Scientist: The target is a DUF3168 domain-containing protein from Hyphomicrobiales.

Target sequence: MAPDRALQRALLARFLAEPALLALVPAANIIDGDGAPQRFPSILFGEGQAVREPQSLCGRERRLYATLHVWTKSAPLARDIADGIVAAVEGATLPLEGGHRAVTAIVSSSRLLRDPDGETSHGVVTVESLVEVAR

Starting nanobody, numbered sequentially along its chain: QVQLVESGGGLVQPGGSLRLSCAASGFTFSDYAMTWVRQAPGKGPEWIAVISQDGNIARTDSTKGRFTISRDNAKNTLYLQMTSLKPEDTALYYCAKGLSITLSSKYRGPGTQVTVSS

Folding the sequences together gives this model.
């Protein structure tokens, strides 16, 4: 399993195991997929990005970026959900599939955007993780 | 400008009850989730409960349903009803704006002390 996919799956599992976050976002609305939101409030996973870590001694470390899209009909709710994502990411160890190991995981950026219609709020949350790749 | 002030703590015997209050100002209270967190001496912060703007709640399993979070949006007040108190519930109890699991949020009150002792 590619390390960026492993990170995405670990984040999904972490969010589904966080009751405080689930008070704000139904579990069915935290989904692994592209495109426009179908339900509100929701968390959608965007495309991941892996960048070679230049300080890696063995070439086994990658800096991964996972983008999360928070969609709500209320800007305060989007902020609260984004804060819940921060707490979930930074409050627990993320076990990765495929023999990969998350060395660090933080929310490196969080932005709240308004859609042109003025009714939909869009939070963009970037998770940055240093991952030791298997093999 | 965000202010949160907790009250209602004190010394109570094991098995007793307390109701903590958190008076909020400086923001639109009804638009935000609200959180209770506690910190016992020498320990890290422990999330207790959250209530969403829509009234959905989640509570930590460690209190086994003895604590109930609620809110009164007309009074800009958050509550924690505590029952069947045990010595291990002794802690400084904080309210926080939003979903604040680790006291990392800068929008929290100074806390109210709860001491459970015979």

Every structure and binding outcome here is computed rather than measured.

Give me a call on Q53M: keep, cut, or indifferent?

Colleague: Cut; predicted binding worsens sharply. The binder's Gln53, in CDR2, rests against target Leu77. Methionine has similar reach but lacks the polar amide, which may matter here, since the mutant cannot be placed reliably on the target.

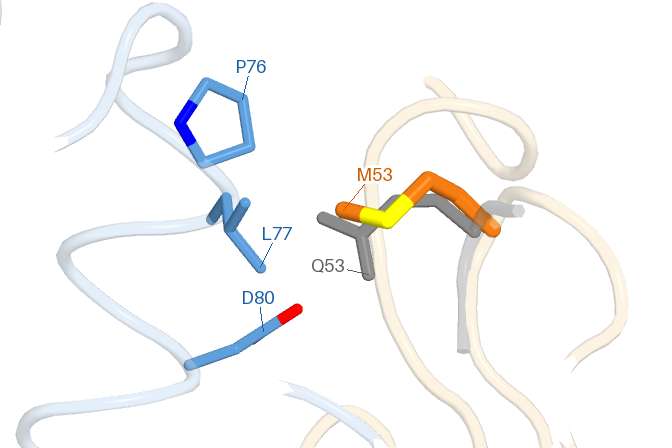
Q53M overlaid on the earlier pose, with the old side chain gray, the new one orange, and target Pro76, Leu77 and Asp80 blue. In every panel, a dashed line is a polar contact in that particular model; the discussion ignores those that don't recur across predictions.

Scientist: How would binding shift if the binder took on S52F?

Colleague: It would likely weaken greatly. Ser52 in CDR2 only grazes target Ala23 and Leu24. No convincing complex emerges with phenylalanine, perhaps because its ring cannot fit so near that helix.

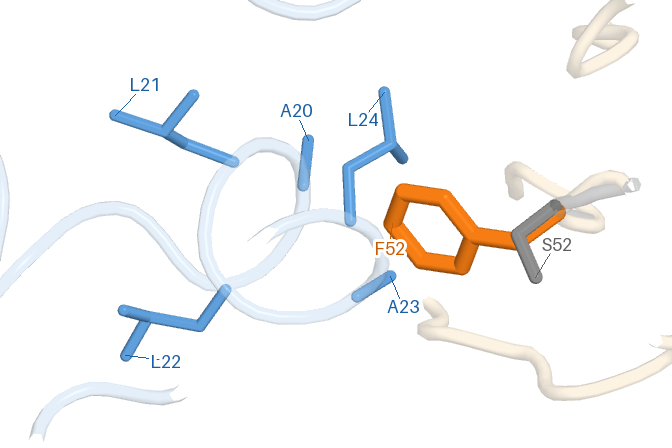
S52F overlaid on the earlier pose, near target Ala23 and Leu24.

Scientist: Does the G98H mutant outperform the running best?

Colleague: No, it is predicted to underperform badly. Gly98 in CDR3 brushes target Asp80, and histidine leaves the docking uncertain. Glycine's tiny size or backbone flexibility may be needed.

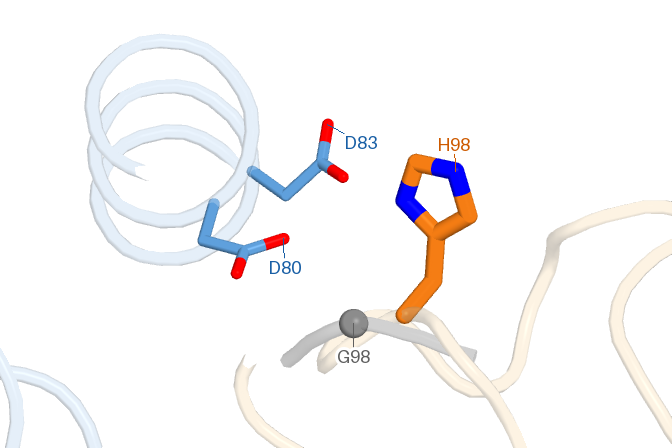
G98H beside target Asp80 and Asp83.

Scientist: Tell me plainly whether D31E/A33R helps or harms.

Colleague: It harms predicted binding severely. In CDR1, Asp31 lies against target Pro76, while Ala33 meets target Leu24 and hydrogen-bonds through its backbone to target Asp80. The mutant has no dependable placement. Arginine may crowd this close approach, but neither mutation is tested alone.

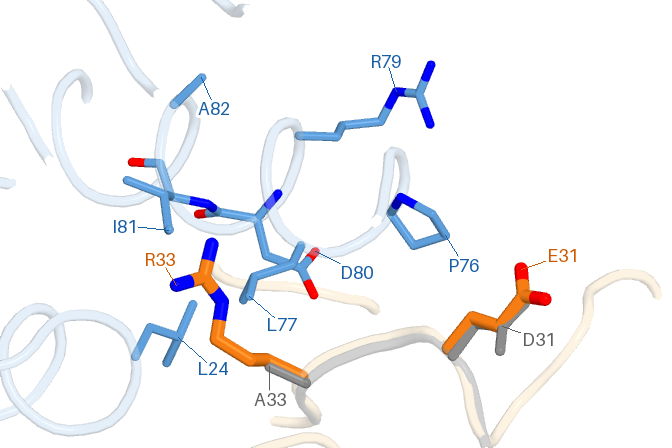
D31E/A33R overlaid on the earlier pose, near target Leu24, Pro76 and Asp80.

Scientist: What is your call on G98R?

Colleague: Cut; modelled binding is far worse. Glycine's light touch on target Asp80 gives way to an unresolved complex. Arginine might seem suited to a nearby acid, but this result and the histidine one suggest little room for bulk.

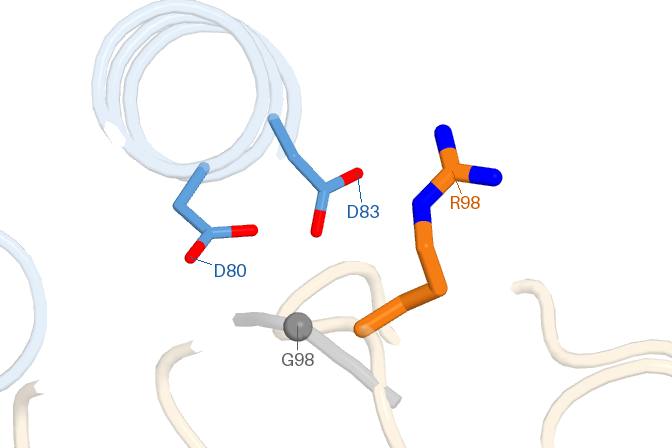
G98R beside target Asp80 and Asp83.

Scientist: How would binding shift with A58F?

Colleague: It would probably fall steeply. Ala58 in CDR2 sits against target Pro19, whereas the mutant finds no clear position. A methyl group seems to fit where a phenyl ring cannot.

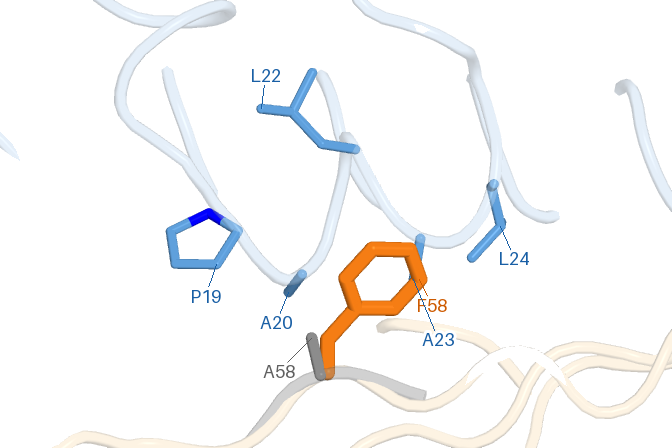
A58F overlaid on the earlier pose, near target Pro19 and Ala20.

Scientist: Does Q53Y/N56Y beat the running best?

Colleague: No, it is predicted to fall far behind. Besides changing the binder's contact with target Leu77, it replaces Asn56, which nestles against target Ala23 and hydrogen-bonds to its backbone. Tyrosines may be poor substitutes for these amides, but the docking is unreliable and their effects cannot be separated.

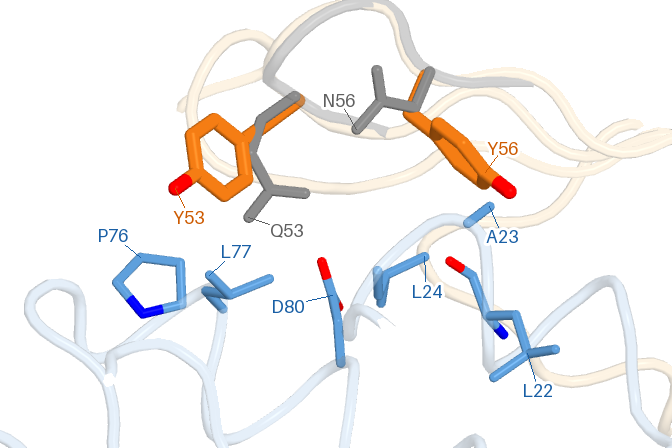
Q53Y/N56Y overlaid on the earlier pose, near target Ala23 and Leu77.

Scientist: Does S100R help or harm?

Colleague: It helps predicted binding, so this mutant becomes the running best. Ser100 in CDR3 has no consistent partner, while the longer, positively charged arginine forms a salt bridge with target Asp83. That apparently outweighs losing the contact between binder Ile101 and target Ala87.

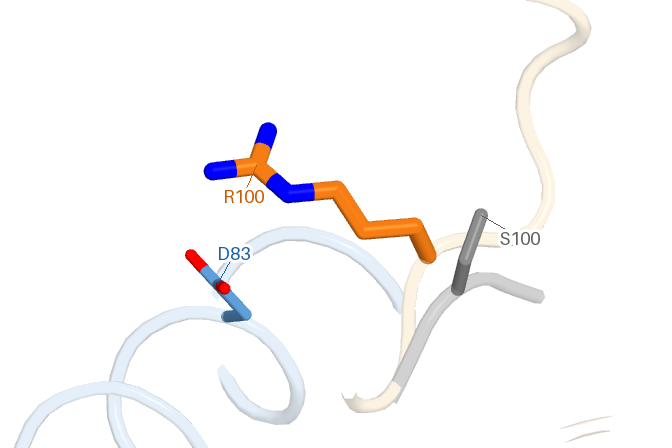
S100R beside target Asp83.

Scientist: On that background, is Q53Y a keep, a cut, or indifferent?

Colleague: A cut; computed binding drops sharply. Binder Gln53 only skims target Leu77 in the running best, yet tyrosine leaves no trustworthy complex. So this mutation is damaging even with binder Asn56 intact.

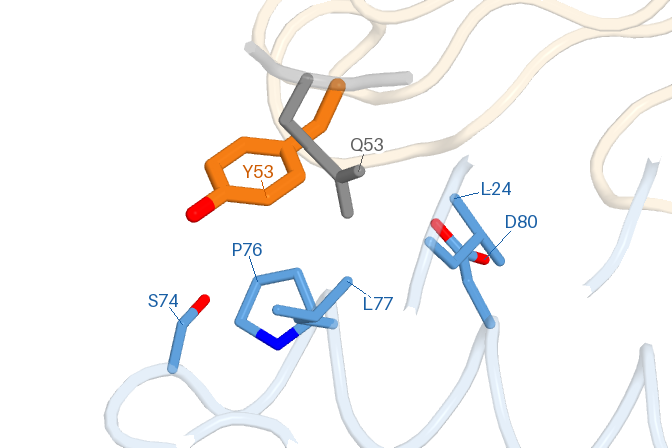
Q53Y near target Leu24, Leu77 and Asp80.

Scientist: How would binding respond to Y32M/N56R?

Colleague: It would likely weaken a great deal. The binder gives up the Tyr32 ring that lies on target Pro76, and the Asn56 amide that bonds to the backbone of target Ala23. Either loss could explain why the mutant has no settled orientation.

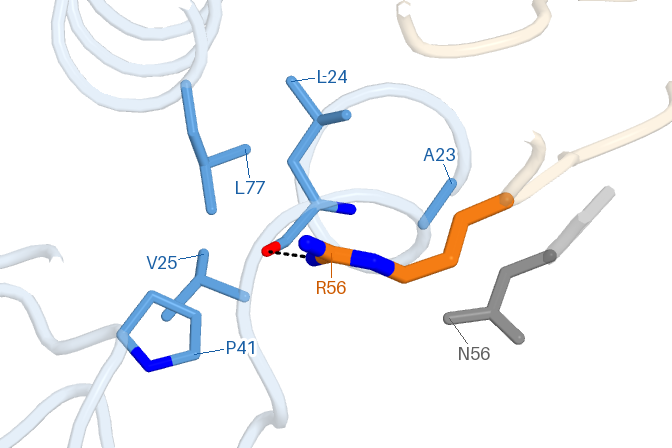
N56R near target Ala23 and Leu24.

Scientist: Does Y32Q outperform the running best?

Colleague: No, it underperforms by a wide predicted margin. Where binder Tyr32 presses on target Pro76, glutamine only brushes that proline and target Asp80. Aromatic rings pair well with proline, and a flexible amide probably cannot supply the same surface.

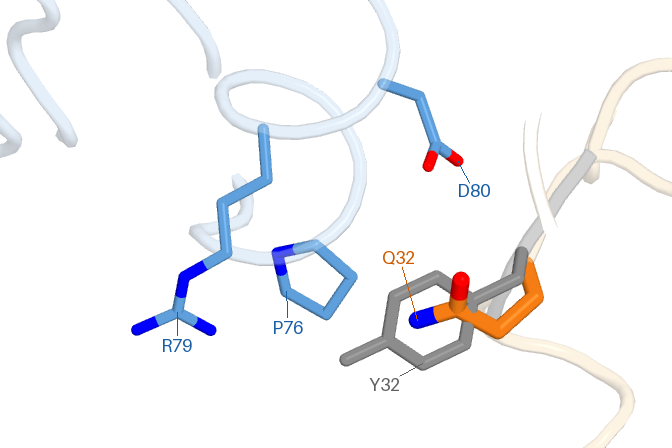
Y32Q near target Pro76, Arg79 and Asp80.

Scientist: Plainly, does S52A help or harm?

Colleague: It helps in the predictions, and joins S100R in the running best. Binder Ser52 now lies against target Leu24, and so does alanine, so the contacts alone don't explain the gain. Shedding the hydroxyl may suit a greasy neighbor while avoiding phenylalanine's bulk.

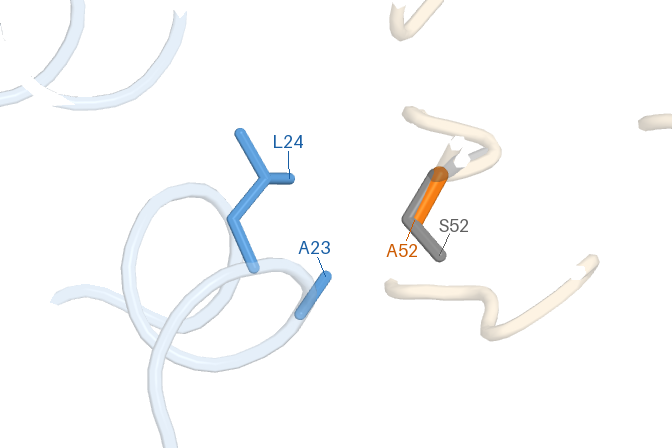
S52A beside target Ala23 and Leu24.

Scientist: Give me a call on V50Y.

Colleague: Cut; expected binding is much poorer. Val50 in CDR2 makes a compact hydrophobic contact with target Ala20. Tyrosine yields no credible docking, plausibly because it overfills that space.

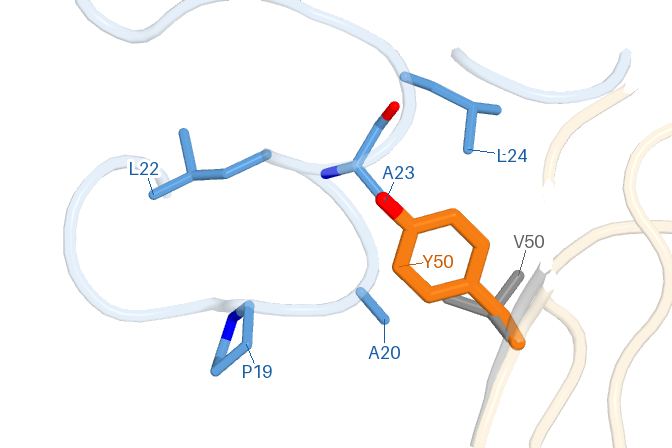
V50Y overlaid on the earlier pose, near target Pro19 and Ala20.

Scientist: How would binding shift with I57T/I101A?

Colleague: It would probably strengthen, and both mutations are carried forward. Binder position 57 grazes target Ala23 before and after, and position 101 has no stable partner either way. The gains appear elsewhere: framework Trp47 reaches target Pro19, while binder Arg100 and Leu103 meet target Val86. Smaller side chains may let the loops settle differently, though neither mutation can take individual credit.

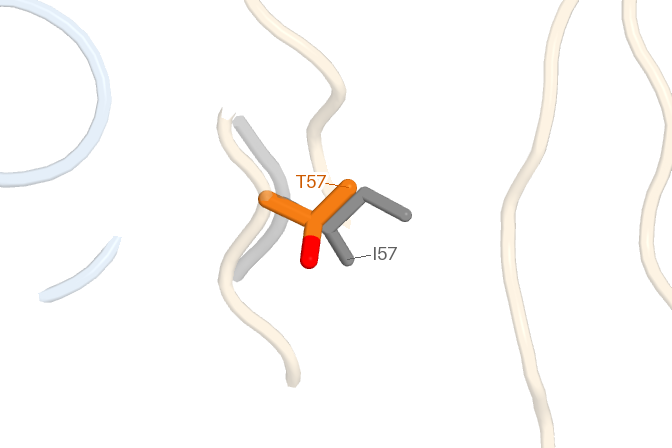
I57T, with no target residue close enough to be drawn.

Scientist: Does Q53F outperform this running best?

Colleague: No, its predicted binding is far weaker. Binder Gln53 now hydrogen-bonds to target Asp80. Phenylalanine cannot, and leans on target Leu77 instead. Binder Ala33 gains contact with target Asp80, but both it and Ala52 lose target Leu24. Together with methionine and tyrosine, this suggests the site prefers a slender, polar side chain.

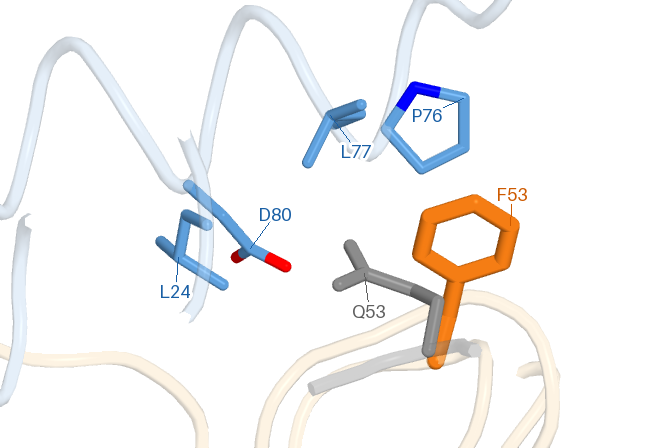
Q53F near target Leu24, Leu77 and Asp80.

Scientist: Tell me whether L99F/K106E helps or harms.

Colleague: It harms modelled binding substantially. In CDR3, Phe99 retains leucine's contacts with target Ala20, Leu24 and Gly84, and adds Asp83. However, binder Ala33, Trp47 and Arg100 lose target Leu24, Pro19 and Val86, respectively. The ring may wedge the surfaces apart. Binder position 106 has no regular contact in either form, but its charge reversal could also contribute.

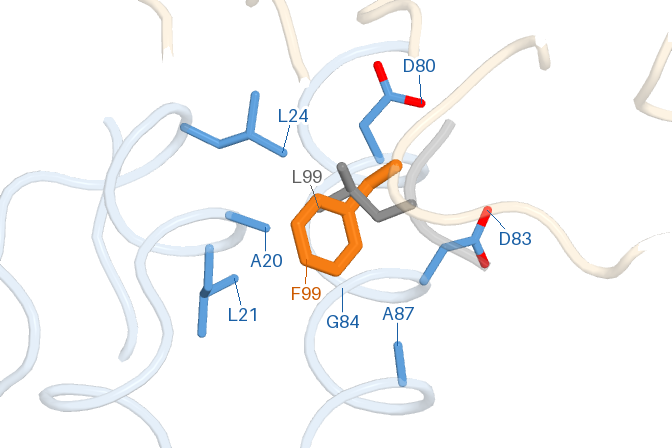
L99F among target Ala20, Leu24, Asp83 and Gly84.

Scientist: Which design comes out best overall?

Colleague: The one carrying S52A/I57T/S100R/I101A. It is predicted to bind far better than the start, with a confidently modelled interface.

Its sequence: QVQLVESGGGLVQPGGSLRLSCAASGFTFSDYAMTWVRQAPGKGPEWIAVIAQDGNTARTDSTKGRFTISRDNAKNTLYLQMTSLKPEDTALYYCAKGLRATLSSKYRGPGTQVTVSS

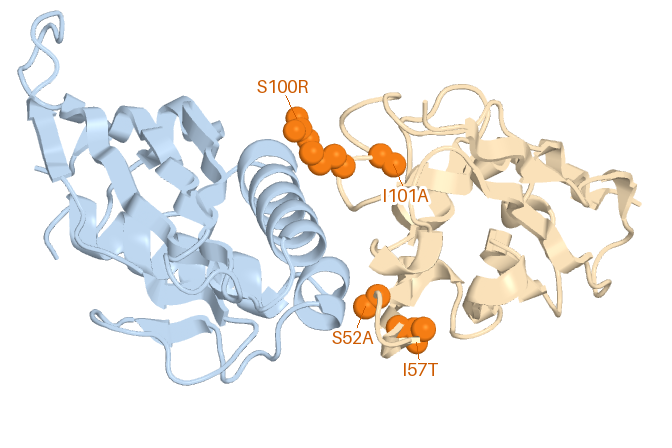
The final complex, with the target pale blue, the binder pale orange, and side chains that differ from the start as orange spheres.

Scientist: So what does this target want from a binder?

Colleague: The predictions favor a close hydrophobic fit against the target helix from Pro19 to Leu24. The binder supplies it with compact Ala33, Val50, Ala52 and Ala58, alongside Trp47 and Leu99. At target Pro76, they favor the binder's aromatic Tyr32, with Asp31 beside it.

They also favor well-placed polar partners: binder Gln53 and the Ala33 backbone for target Asp80, Asn56 for the backbone of target Ala23, and a long, positive Arg100 for target Asp83. Binder Leu103 extends the interface over target Val86, Ala87 and Glu90, and the smaller Thr57 and Ala101 are favored as a pair.

The predictions argue against adding bulk at binder positions 50, 52, 58 and 98, and less certainly at 33, 56 and 99, which change only in double mutants. They also disfavor giving up the ring at 32 or trading the amide at 53 for a greasy or aromatic side chain.